Target: co-chaperonin GroES from an unclassified Nitrospirota: MKIRPLNDWVLIKPEPSENRSSGGILIPDSAKEKPTRGIVVAAGRGCYEEERDKKGNLTGEKKFIKIEVKPDDKILFRRFGVDEVKVKGEEFVMVRERDILGTL

Starting design, an antibody Fv with each chain numbered sequentially: VH: QVQLVESGGGSVQPGRSLRLSCEASGFTFSDYSMHWVRQPPGKGLEWVSSIIALINHAAYADSVKGRFTISRDNARNSLYLQMNSLRLEDTAFYYCAKSDDPKRPLTGGFGYWGQGTLVTVSS VL: QSVLTQPPSASGTPGQRVTISCSGSSSNIGSYSVYWYQQLPGTAPKLLIYRNSNRASGVPDRFSGSRSGTSASLAISGLRSEDEADYYCAAADDDSIGARVFGTGTKVTVL

Predicted complex (target, then binder):
Amino acid sequence: MKIRPLNDWVLIKPEPSENRSSGGILIPDSAKEKPTRGIVVAAGRGCYEEERDKKGNLTGEKKFIKIEVKPDDKILFRRFGVDEVKVKGEEFVMVRERDILGTL
Amino acid sequence: QVQLVESGGGSVQPGRSLRLSCEASGFTFSDYSMHWVRQPPGKGLEWVSSIIALINHAAYADSVKGRFTISRDNARNSLYLQMNSLRLEDTAFYYCAKSDDPKRPLTGGFGYWGQGTLVTVSS
Amino acid sequence: QSVLTQPPSASGTPGQRVTISCSGSSSNIGSYSVYWYQQLPGTAPKLLIYRNSNRASGVPDRFSGSRSGTSASLAISGLRSEDEADYYCAAADDDSIGARVFGTGTKVTVL
Repeated sequence: MKIRPLNDWVLIKPEPSENRSSGGILIPDSAKEKPTRGIVVAAGRGCYEEERDKKGNLTGEKKFIKIEVKPDDKILFRRFGVDEVKVKGEEFVMVRERDILGTL
Repeated sequence: QVQLVESGGGSVQPGRSLRLSCEASGFTFSDYSMHWVRQPPGKGLEWVSSIIALINHAAYADSVKGRFTISRDNARNSLYLQMNSLRLEDTAFYYCAKSDDPKRPLTGGFGYWGQGTLVTVSS
Repeated sequence: QSVLTQPPSASGTPGQRVTISCSGSSSNIGSYSVYWYQQLPGTAPKLLIYRNSNRASGVPDRFSGSRSGTSASLAISGLRSEDEADYYCAAADDDSIGARVFGTGTKVTVL
């Protein structure tokens, strides 16, 4: 599989979500807002962020923020509003690193 | 100490099915990706299938896709390989292997191996 | 689907240094760490080298591994009769998530 995320995007293979409780009851989509586990498949290099002065104004200067997650990392992320991607019949999600809560 | 014990090998005719089992102990089974690797007698090692920890994603060699199914039961510390539509070229020793590193579920190596179970497919 | 290429055999006399190459591509060795396995006659394989150059527990320091570009190498210095075995390299492969590929194997003979 050859998706290479740009900037601070991260390609994740998520733990499958359940649409129902362990007793077989269908859970509404809003109940799926809980953090989701997954494994990082690929990560971008990072992104530039423009710096601000003491008054909060953009200075025009940029600082590169290197991405901290890497392939194989087990992570916890928020699945709300994520971009879903399908490659060769397999489903993945793309998130920005800021939507990753931590490593496991 | 880590132990992996395969069972379920045997002799069958082409087109038949077998189910291999691997009973694991001595480690937290659910933390590790698990693998099947085979070796035809007198030949080299061939990766067959893996099941990735946490996400339970299954991966297969092209030679077995659609015929073999890997699965695991974390409550029973057991790994399985369902082998359908067996062919002559599936004849091999089949090894169960445990990942060497729970922190590398996708890319880790084969840290511990069982002693293997022989599957013979012949008419 | 992919395979890593190894020489089919290598030999040396006791005390010599033997090297085993492992040639792959950008889809495997070029992107992922290399593992080496030793298979003594009549036994299951065992992990010898993990993540390119780290010796597994109990492996003598005469075994060393390296990776450069799309190739890897296993070296056995001070060759001993007990080193007579088959050696395999392996790595993850981009073919699919979780895919692995083995080398073709090298039989080391101590003369």

Both the structures and the binding outcomes below were computed by a model; none were measured.

## Heavy R104K/P105F/L106Q

These three neighbors sit in CDR-H3. In the starting design, the first reference, R104 lay against target D72, and P105 rested on target I39, D72 and K74. L106 covered target I39 and V41, while its backbone hydrogen-bonded to D72.

The variant was predicted to bind far more weakly, so the reference stayed as it was. The model could not settle on a placement for it, so no new contacts can be read. One likely contributor is L106Q, which would set a polar side chain against the greasy I39 and V41, but the three edits were never separated.

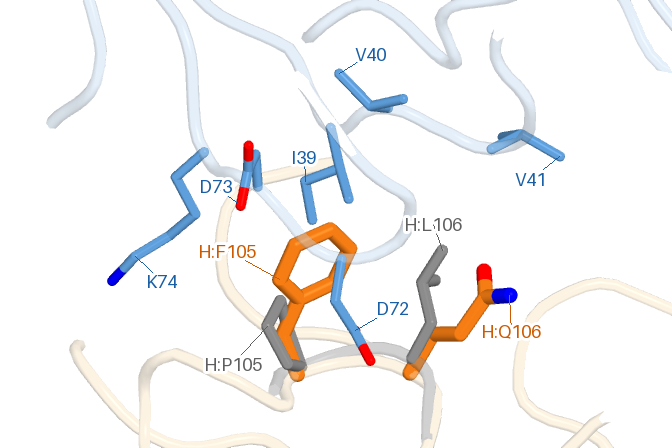
Heavy L106Q and P105F laid onto the earlier design's pose, old side chains in gray and new ones in orange, with target I39, V40, V41, D72, D73 and K74 in blue. Only one of the repeated predictions is pictured each time, with dashes for its possible hydrogen bonds; the text follows the consensus of the predictions, so the two can differ.

## Heavy I55L

I55, in CDR-H2, nestled against target K13, P14, E15 and I39. The edit kept the side chain nonpolar and the same size, moving only its branch point.

This variant was predicted to bind more weakly, and the reference was kept. Its pose was too uncertain to show what leucine touched. Since polarity and size were unchanged, side-chain shape probably matters here.

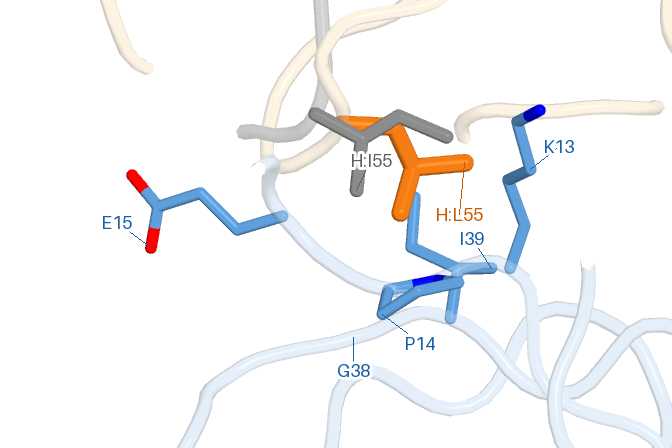
Heavy I55L laid onto the earlier design's pose, with target K13, P14, E15, G38 and I39.

## Heavy T107I

T107, in CDR-H3, met target D72 in three ways: a backbone hydrogen bond, a second hydrogen bond and direct packing. Isoleucine is similarly branched but cannot hydrogen-bond through its side chain.

Binding was predicted to be far weaker, leaving the reference in place. No reliable pose emerged. The probable cost is a nonpolar side chain facing the charged D72 with no hydrogen bond to offer it.

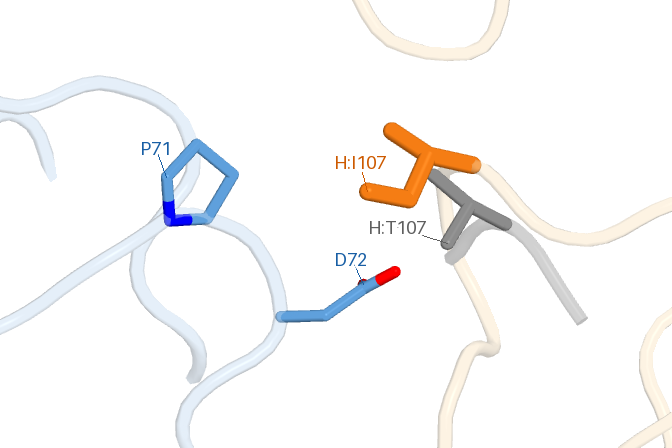
Heavy T107I, with target P71 and D72.

## Heavy L54S/H57F

Both positions are in CDR-H2. L54 covered target R37, G38, I39 and K74; H57 lay against target K13 and E90. The edits put a small polar residue at 54 and an aromatic, nonpolar one at 57.

The pair was predicted to bind more weakly than the reference, which was retained. With no dependable pose, the contacts cannot apportion the loss. Serine is probably too small to replace leucine's nonpolar cover, though the effect of H57F remains unknown.

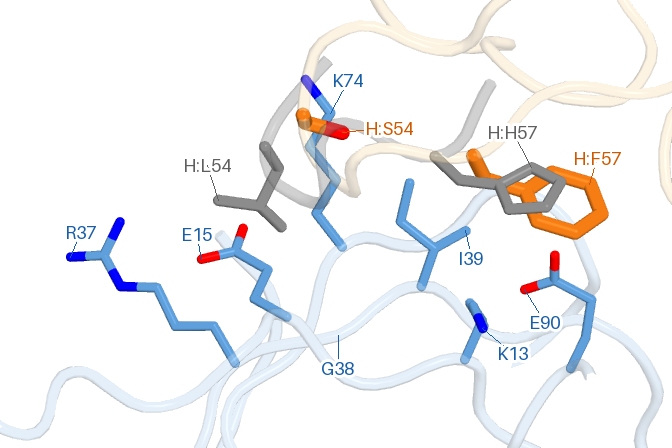
Heavy L54S and H57F, with target K13, E15, R37, G38, I39, K74 and E90.

## Light A56P/I97F

Light A56, in CDR-L2, did not touch the target. Light I97, in CDR-L3, packed against target V41 and F92.

The variant was predicted to bind more tightly and became the new reference. F97 reached target K13 and E90 as well as V41 and F92, and the backbone of light D95 gained a hydrogen bond to target K88. P56 still touched nothing. The larger aromatic ring plausibly covers more of the target, but neither edit was tested alone.

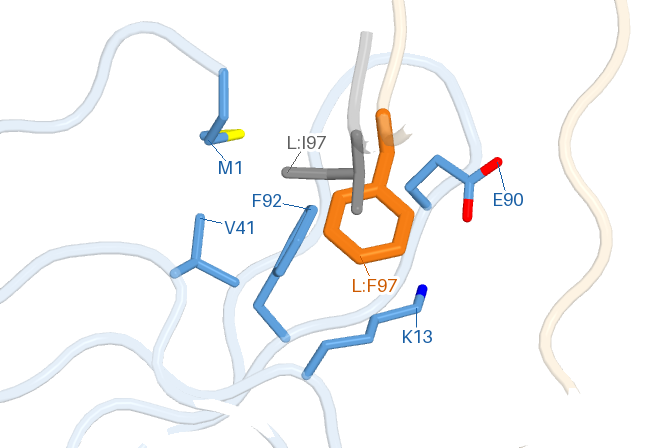
Light I97F, with target M1, K13, V41, E90 and F92.

## Heavy A53H/P105F, light D94L

Heavy A53, in CDR-H2, came only marginally near target I39. Heavy P105 still packed on target I39, D72 and K74, and light D94, in CDR-L3, shared a backbone-to-backbone hydrogen bond with target M1.

This combination was predicted to bind far more weakly; the reference did not change. H53 had no lasting contact, F105 kept I39 and K74 but lost D72, and L94 made only glancing contacts. Light Y32 gained a side-chain hydrogen bond to the backbone of target V41 and packing on P71. Meanwhile, heavy L54 lost R37 and L104, and heavy I55 lost K13. The bulkier residues may have disturbed the heavy-chain fit, though which one did so is unresolved.

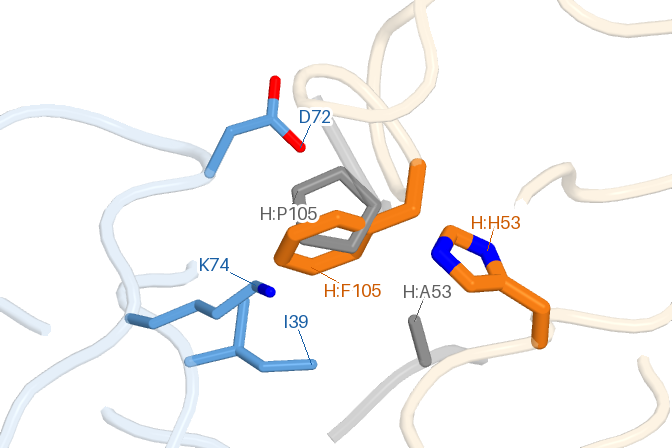
Heavy P105F and A53H, with target I39, D72 and K74.

## Heavy A53W/P105Y, light F97Y

Heavy A53 again sat at the margin of target I39, and heavy P105 touched target I39, D72 and K74. Light F97 packed on target K13, V41, E90 and F92. All three edits introduced larger side chains, the last by adding only a hydroxyl.

The variant was predicted to bind far more weakly, and the reference carried on. Its placement was unreliable, so the new contacts are unknown. Crowding from the added bulk is a reasonable suspicion, but no single edit can be blamed.

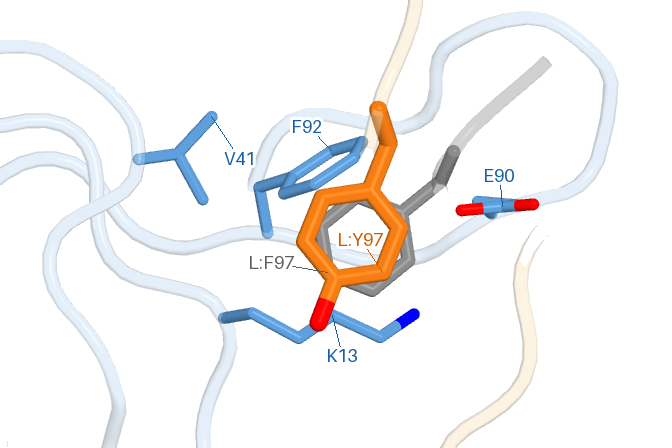
Light F97Y, with target K13, V41, E90 and F92.

## Heavy L54F

In the reference, L54 of CDR-H2 packed on target R37, K74 and L104. This single edit exchanged it for a larger, aromatic, still nonpolar residue.

It was predicted to bind more tightly and became the new reference. F54 packed on R37, G38, I39, K74 and L104, and its backbone hydrogen-bonded to R37. Nearby, heavy I55 gained R37, heavy H57 gained P16, and heavy K65 formed a salt bridge with E90. In exchange, H57 lost its hydrogen bond to E90 and light F97 lost V41. The broad ring probably fills this patch better than leucine.

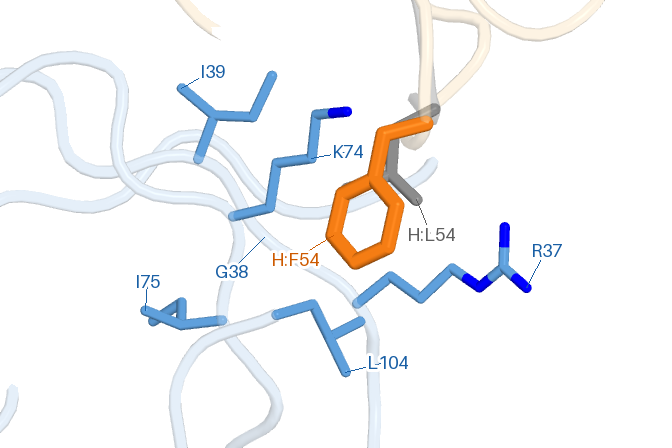
Heavy L54F, with target R37, G38, I39, K74, I75 and L104.

## Heavy H57Y, light D94M

Heavy H57 now packed on target K13 and P16. Light D94 packed on target K2 and formed a salt bridge with it.

Predicted binding was about as tight as before, and the reference was kept. Y57 packed on K13 and E90 and hydrogen-bonded to E90. M94 packed on M1 and shared a backbone-to-backbone hydrogen bond with it. Lost were the D94 salt bridge, the one between heavy K65 and E90, and the packing of heavy L106 on V41. The gains and losses may have cancelled out.

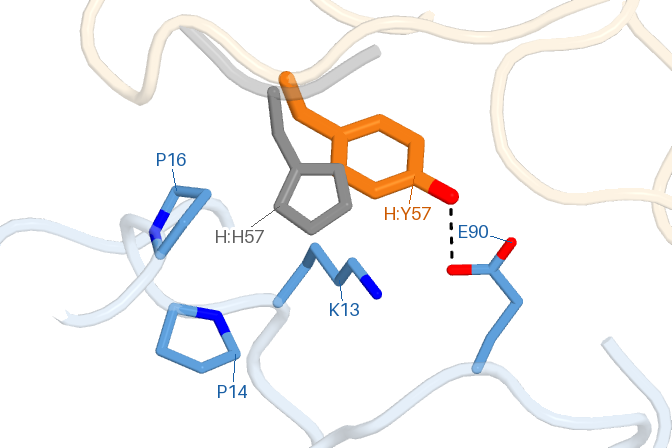
Heavy H57Y, with target K13, P14, P16 and E90.

## Light D95N

D95, in CDR-L3, was only loosely near target K88. Asparagine is nearly the same size but carries no negative charge.

The variant was predicted to bind about equally well, so the reference remained. N95 made faint contacts with M1 and K88. Light S31 gained a hydrogen bond to target K2, while heavy K65 lost its salt bridge with E90. With D95 so loosely engaged, its charge probably contributed little in this pose.

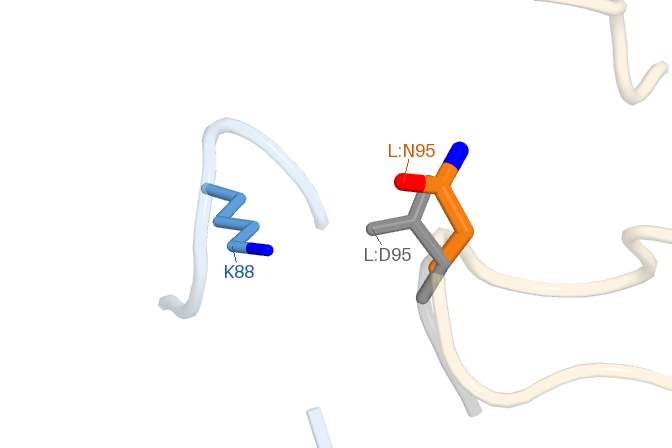
Light D95N, with target K88.

## Heavy H57Y

Here the CDR-H2 edit stood alone. H57 packed on target K13 and P16, as before.

There was no real change in predicted binding, and the reference held. Y57 packed on K13 and E90 and hydrogen-bonded to E90, while light F97 regained V41. Against that, heavy K65 lost its salt bridge with E90 and heavy L106 lost V41. Tyrosine seems able to replace histidine here, its polar contact with E90 perhaps offset by those losses.

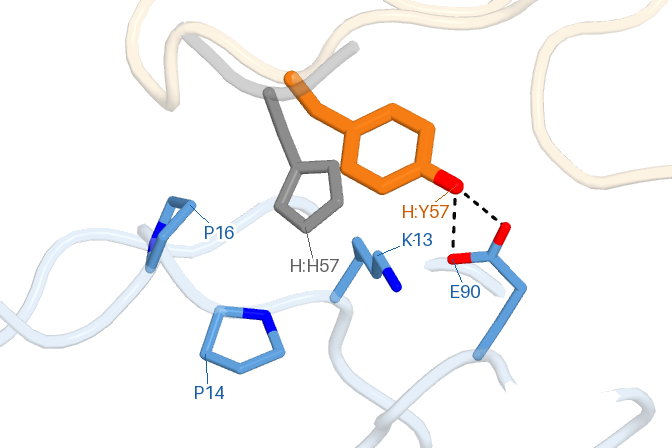
Heavy H57Y as a single edit, with target K13, P14, P16 and E90.

## Heavy P102F/T107Y

Both residues are in CDR-H3. The backbone of P102 hydrogen-bonded to target K74, and T107 kept its two hydrogen bonds and its packing on target D72.

The pair was predicted to bind about as tightly, leaving the reference unchanged. F102 preserved the backbone bond to K74. Y107 kept the backbone bond to D72 but not the second one, and packed on P71 as well as D72. Heavy P105 lost D72, and heavy K65 lost E90. Tyrosine's added contact with P71 may compensate for the missing hydrogen bond.

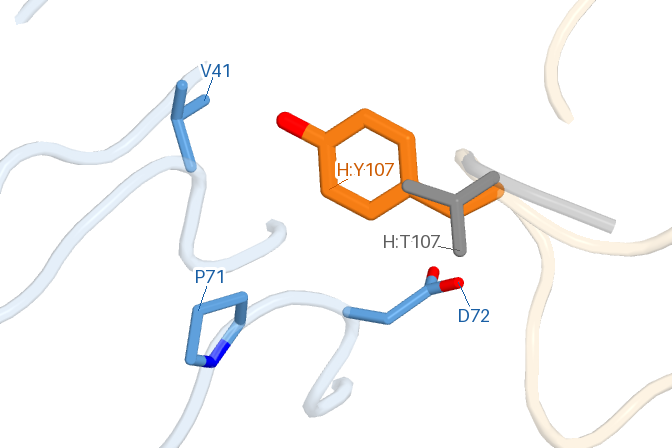
Heavy T107Y, with target V41, P71 and D72.

## Heavy I55L/T107I

I55 now touched target K13, P14, E15, R37, G38 and I39. T107 held target D72 through its two hydrogen bonds and packing.

The variant was predicted to bind far more weakly, and the reference stood. L55 kept most of its neighbors but lost R37. I107 kept the backbone hydrogen bond and packing on D72 but lost the other hydrogen bond. Heavy R104 also lost D72, and heavy K65 lost E90. The weakened polar contact with D72 is a likely part of the cause, though both edits may contribute.

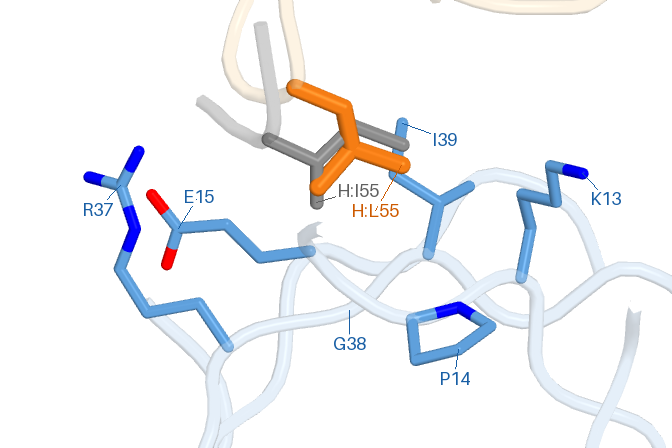
Heavy I55L, with target K13, P14, E15, R37, G38 and I39.

## Heavy F54D/N56W, light F97D

Heavy F54 covered target R37, G38, I39, K74 and L104, with a backbone hydrogen bond to R37. Heavy N56, also in CDR-H2, just grazed target P16. Light F97 packed on target K13, E90 and F92.

This variant was predicted to bind far more weakly, and the reference was retained. No trustworthy pose was found. Replacing two large aromatic rings with small charged side chains probably removed much of the nonpolar cover, but N56W confounds the result.

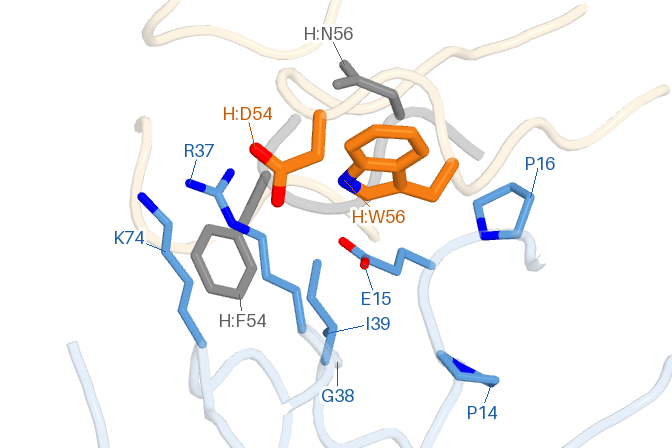
Heavy F54D and N56W laid onto the earlier design's pose, with target P14, E15, P16, R37, G38, I39 and K74.

## Heavy S33N/H57Y, light D94M

Heavy S33, in CDR-H1, did not touch the target. Heavy H57 packed on target K13 and P16; light D94 packed on target K2 and formed a salt bridge with it.

The variant was predicted to bind more tightly and became the new reference. N33 still made no contact, Y57 packed on K13, and M94 packed on K2. Heavy N56 gained a hydrogen bond to E15, heavy L106 exchanged I39 for D72, and light F97 exchanged E90 for V41. The salt bridges from D94 to K2 and from heavy K65 to E90 were gone. H57Y/D94M without S33N had brought no clear change, so S33N may help indirectly; the contacts do not show how.

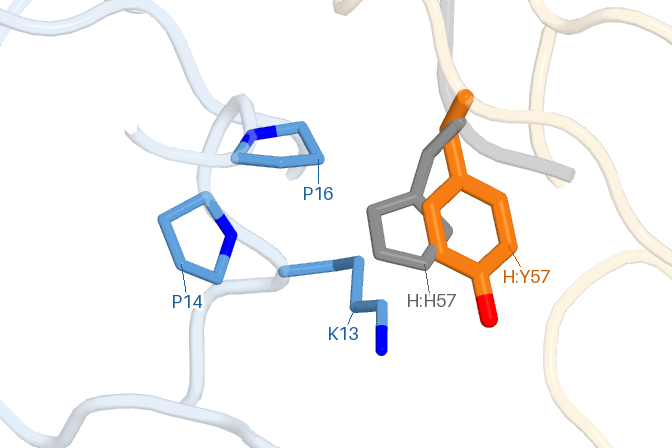
Heavy H57Y in the variant with S33N and D94M, with target K13, P14 and P16.

## The best design

That last variant is the overall best, predicted to bind far more tightly than the starting design. It carries heavy S33N/L54F/H57Y and light A56P/D94M/I97F.

Final design: VH: QVQLVESGGGSVQPGRSLRLSCEASGFTFSDYNMHWVRQPPGKGLEWVSSIIAFINYAAYADSVKGRFTISRDNARNSLYLQMNSLRLEDTAFYYCAKSDDPKRPLTGGFGYWGQGTLVTVSS VL: QSVLTQPPSASGTPGQRVTISCSGSSSNIGSYSVYWYQQLPGTAPKLLIYRNSNRPSGVPDRFSGSRSGTSASLAISGLRSEDEADYYCAAADMDSFGARVFGTGTKVTVL

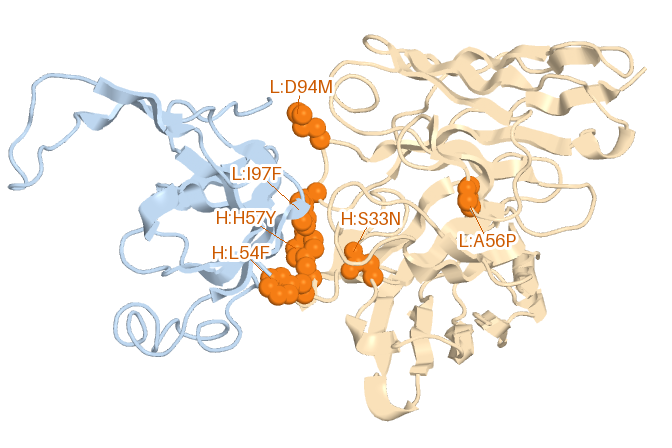
The whole final complex, target in pale blue and binder in pale orange, with the side chains that differ from the start shown as orange spheres.

## What this target wants from a binder

The predictions favor a large, nonpolar aromatic residue at heavy 54, over target R37, G38 and K74. Phenylalanine improved on leucine as a single edit, while serine and aspartate appeared only in weaker combinations. Beside it, heavy 55 favors isoleucine: leucine alone was predicted to be weaker.

In CDR-H3, target D72 calls for a polar partner at heavy 107. Threonine serves well, and tyrosine was tolerated alongside P102F, but isoleucine is best avoided. Keeping P105 and L106 is the cautious choice. Phenylalanine or tyrosine at 105 appeared only in much weaker variants, always with other edits, and L106Q was never isolated. Larger residues at heavy 53 carry the same warning and the same doubt.

On the light chain, phenylalanine at 97 suits the surface formed by target K13, V41 and F92. Its benefit arrived with A56P, and the much weaker variants with tyrosine or aspartate there also carried other edits.

Some positions are more forgiving. Heavy 57 accepts histidine or tyrosine, and light 95 accepted asparagine, although D95 forms a salt bridge with target K88 in the final model. The salt bridge from light D94 to target K2 also seems dispensable, since methionine was tolerated there alongside H57Y. Finally, heavy S33N is worth keeping, with the caveat that its apparent benefit has no visible contact behind it.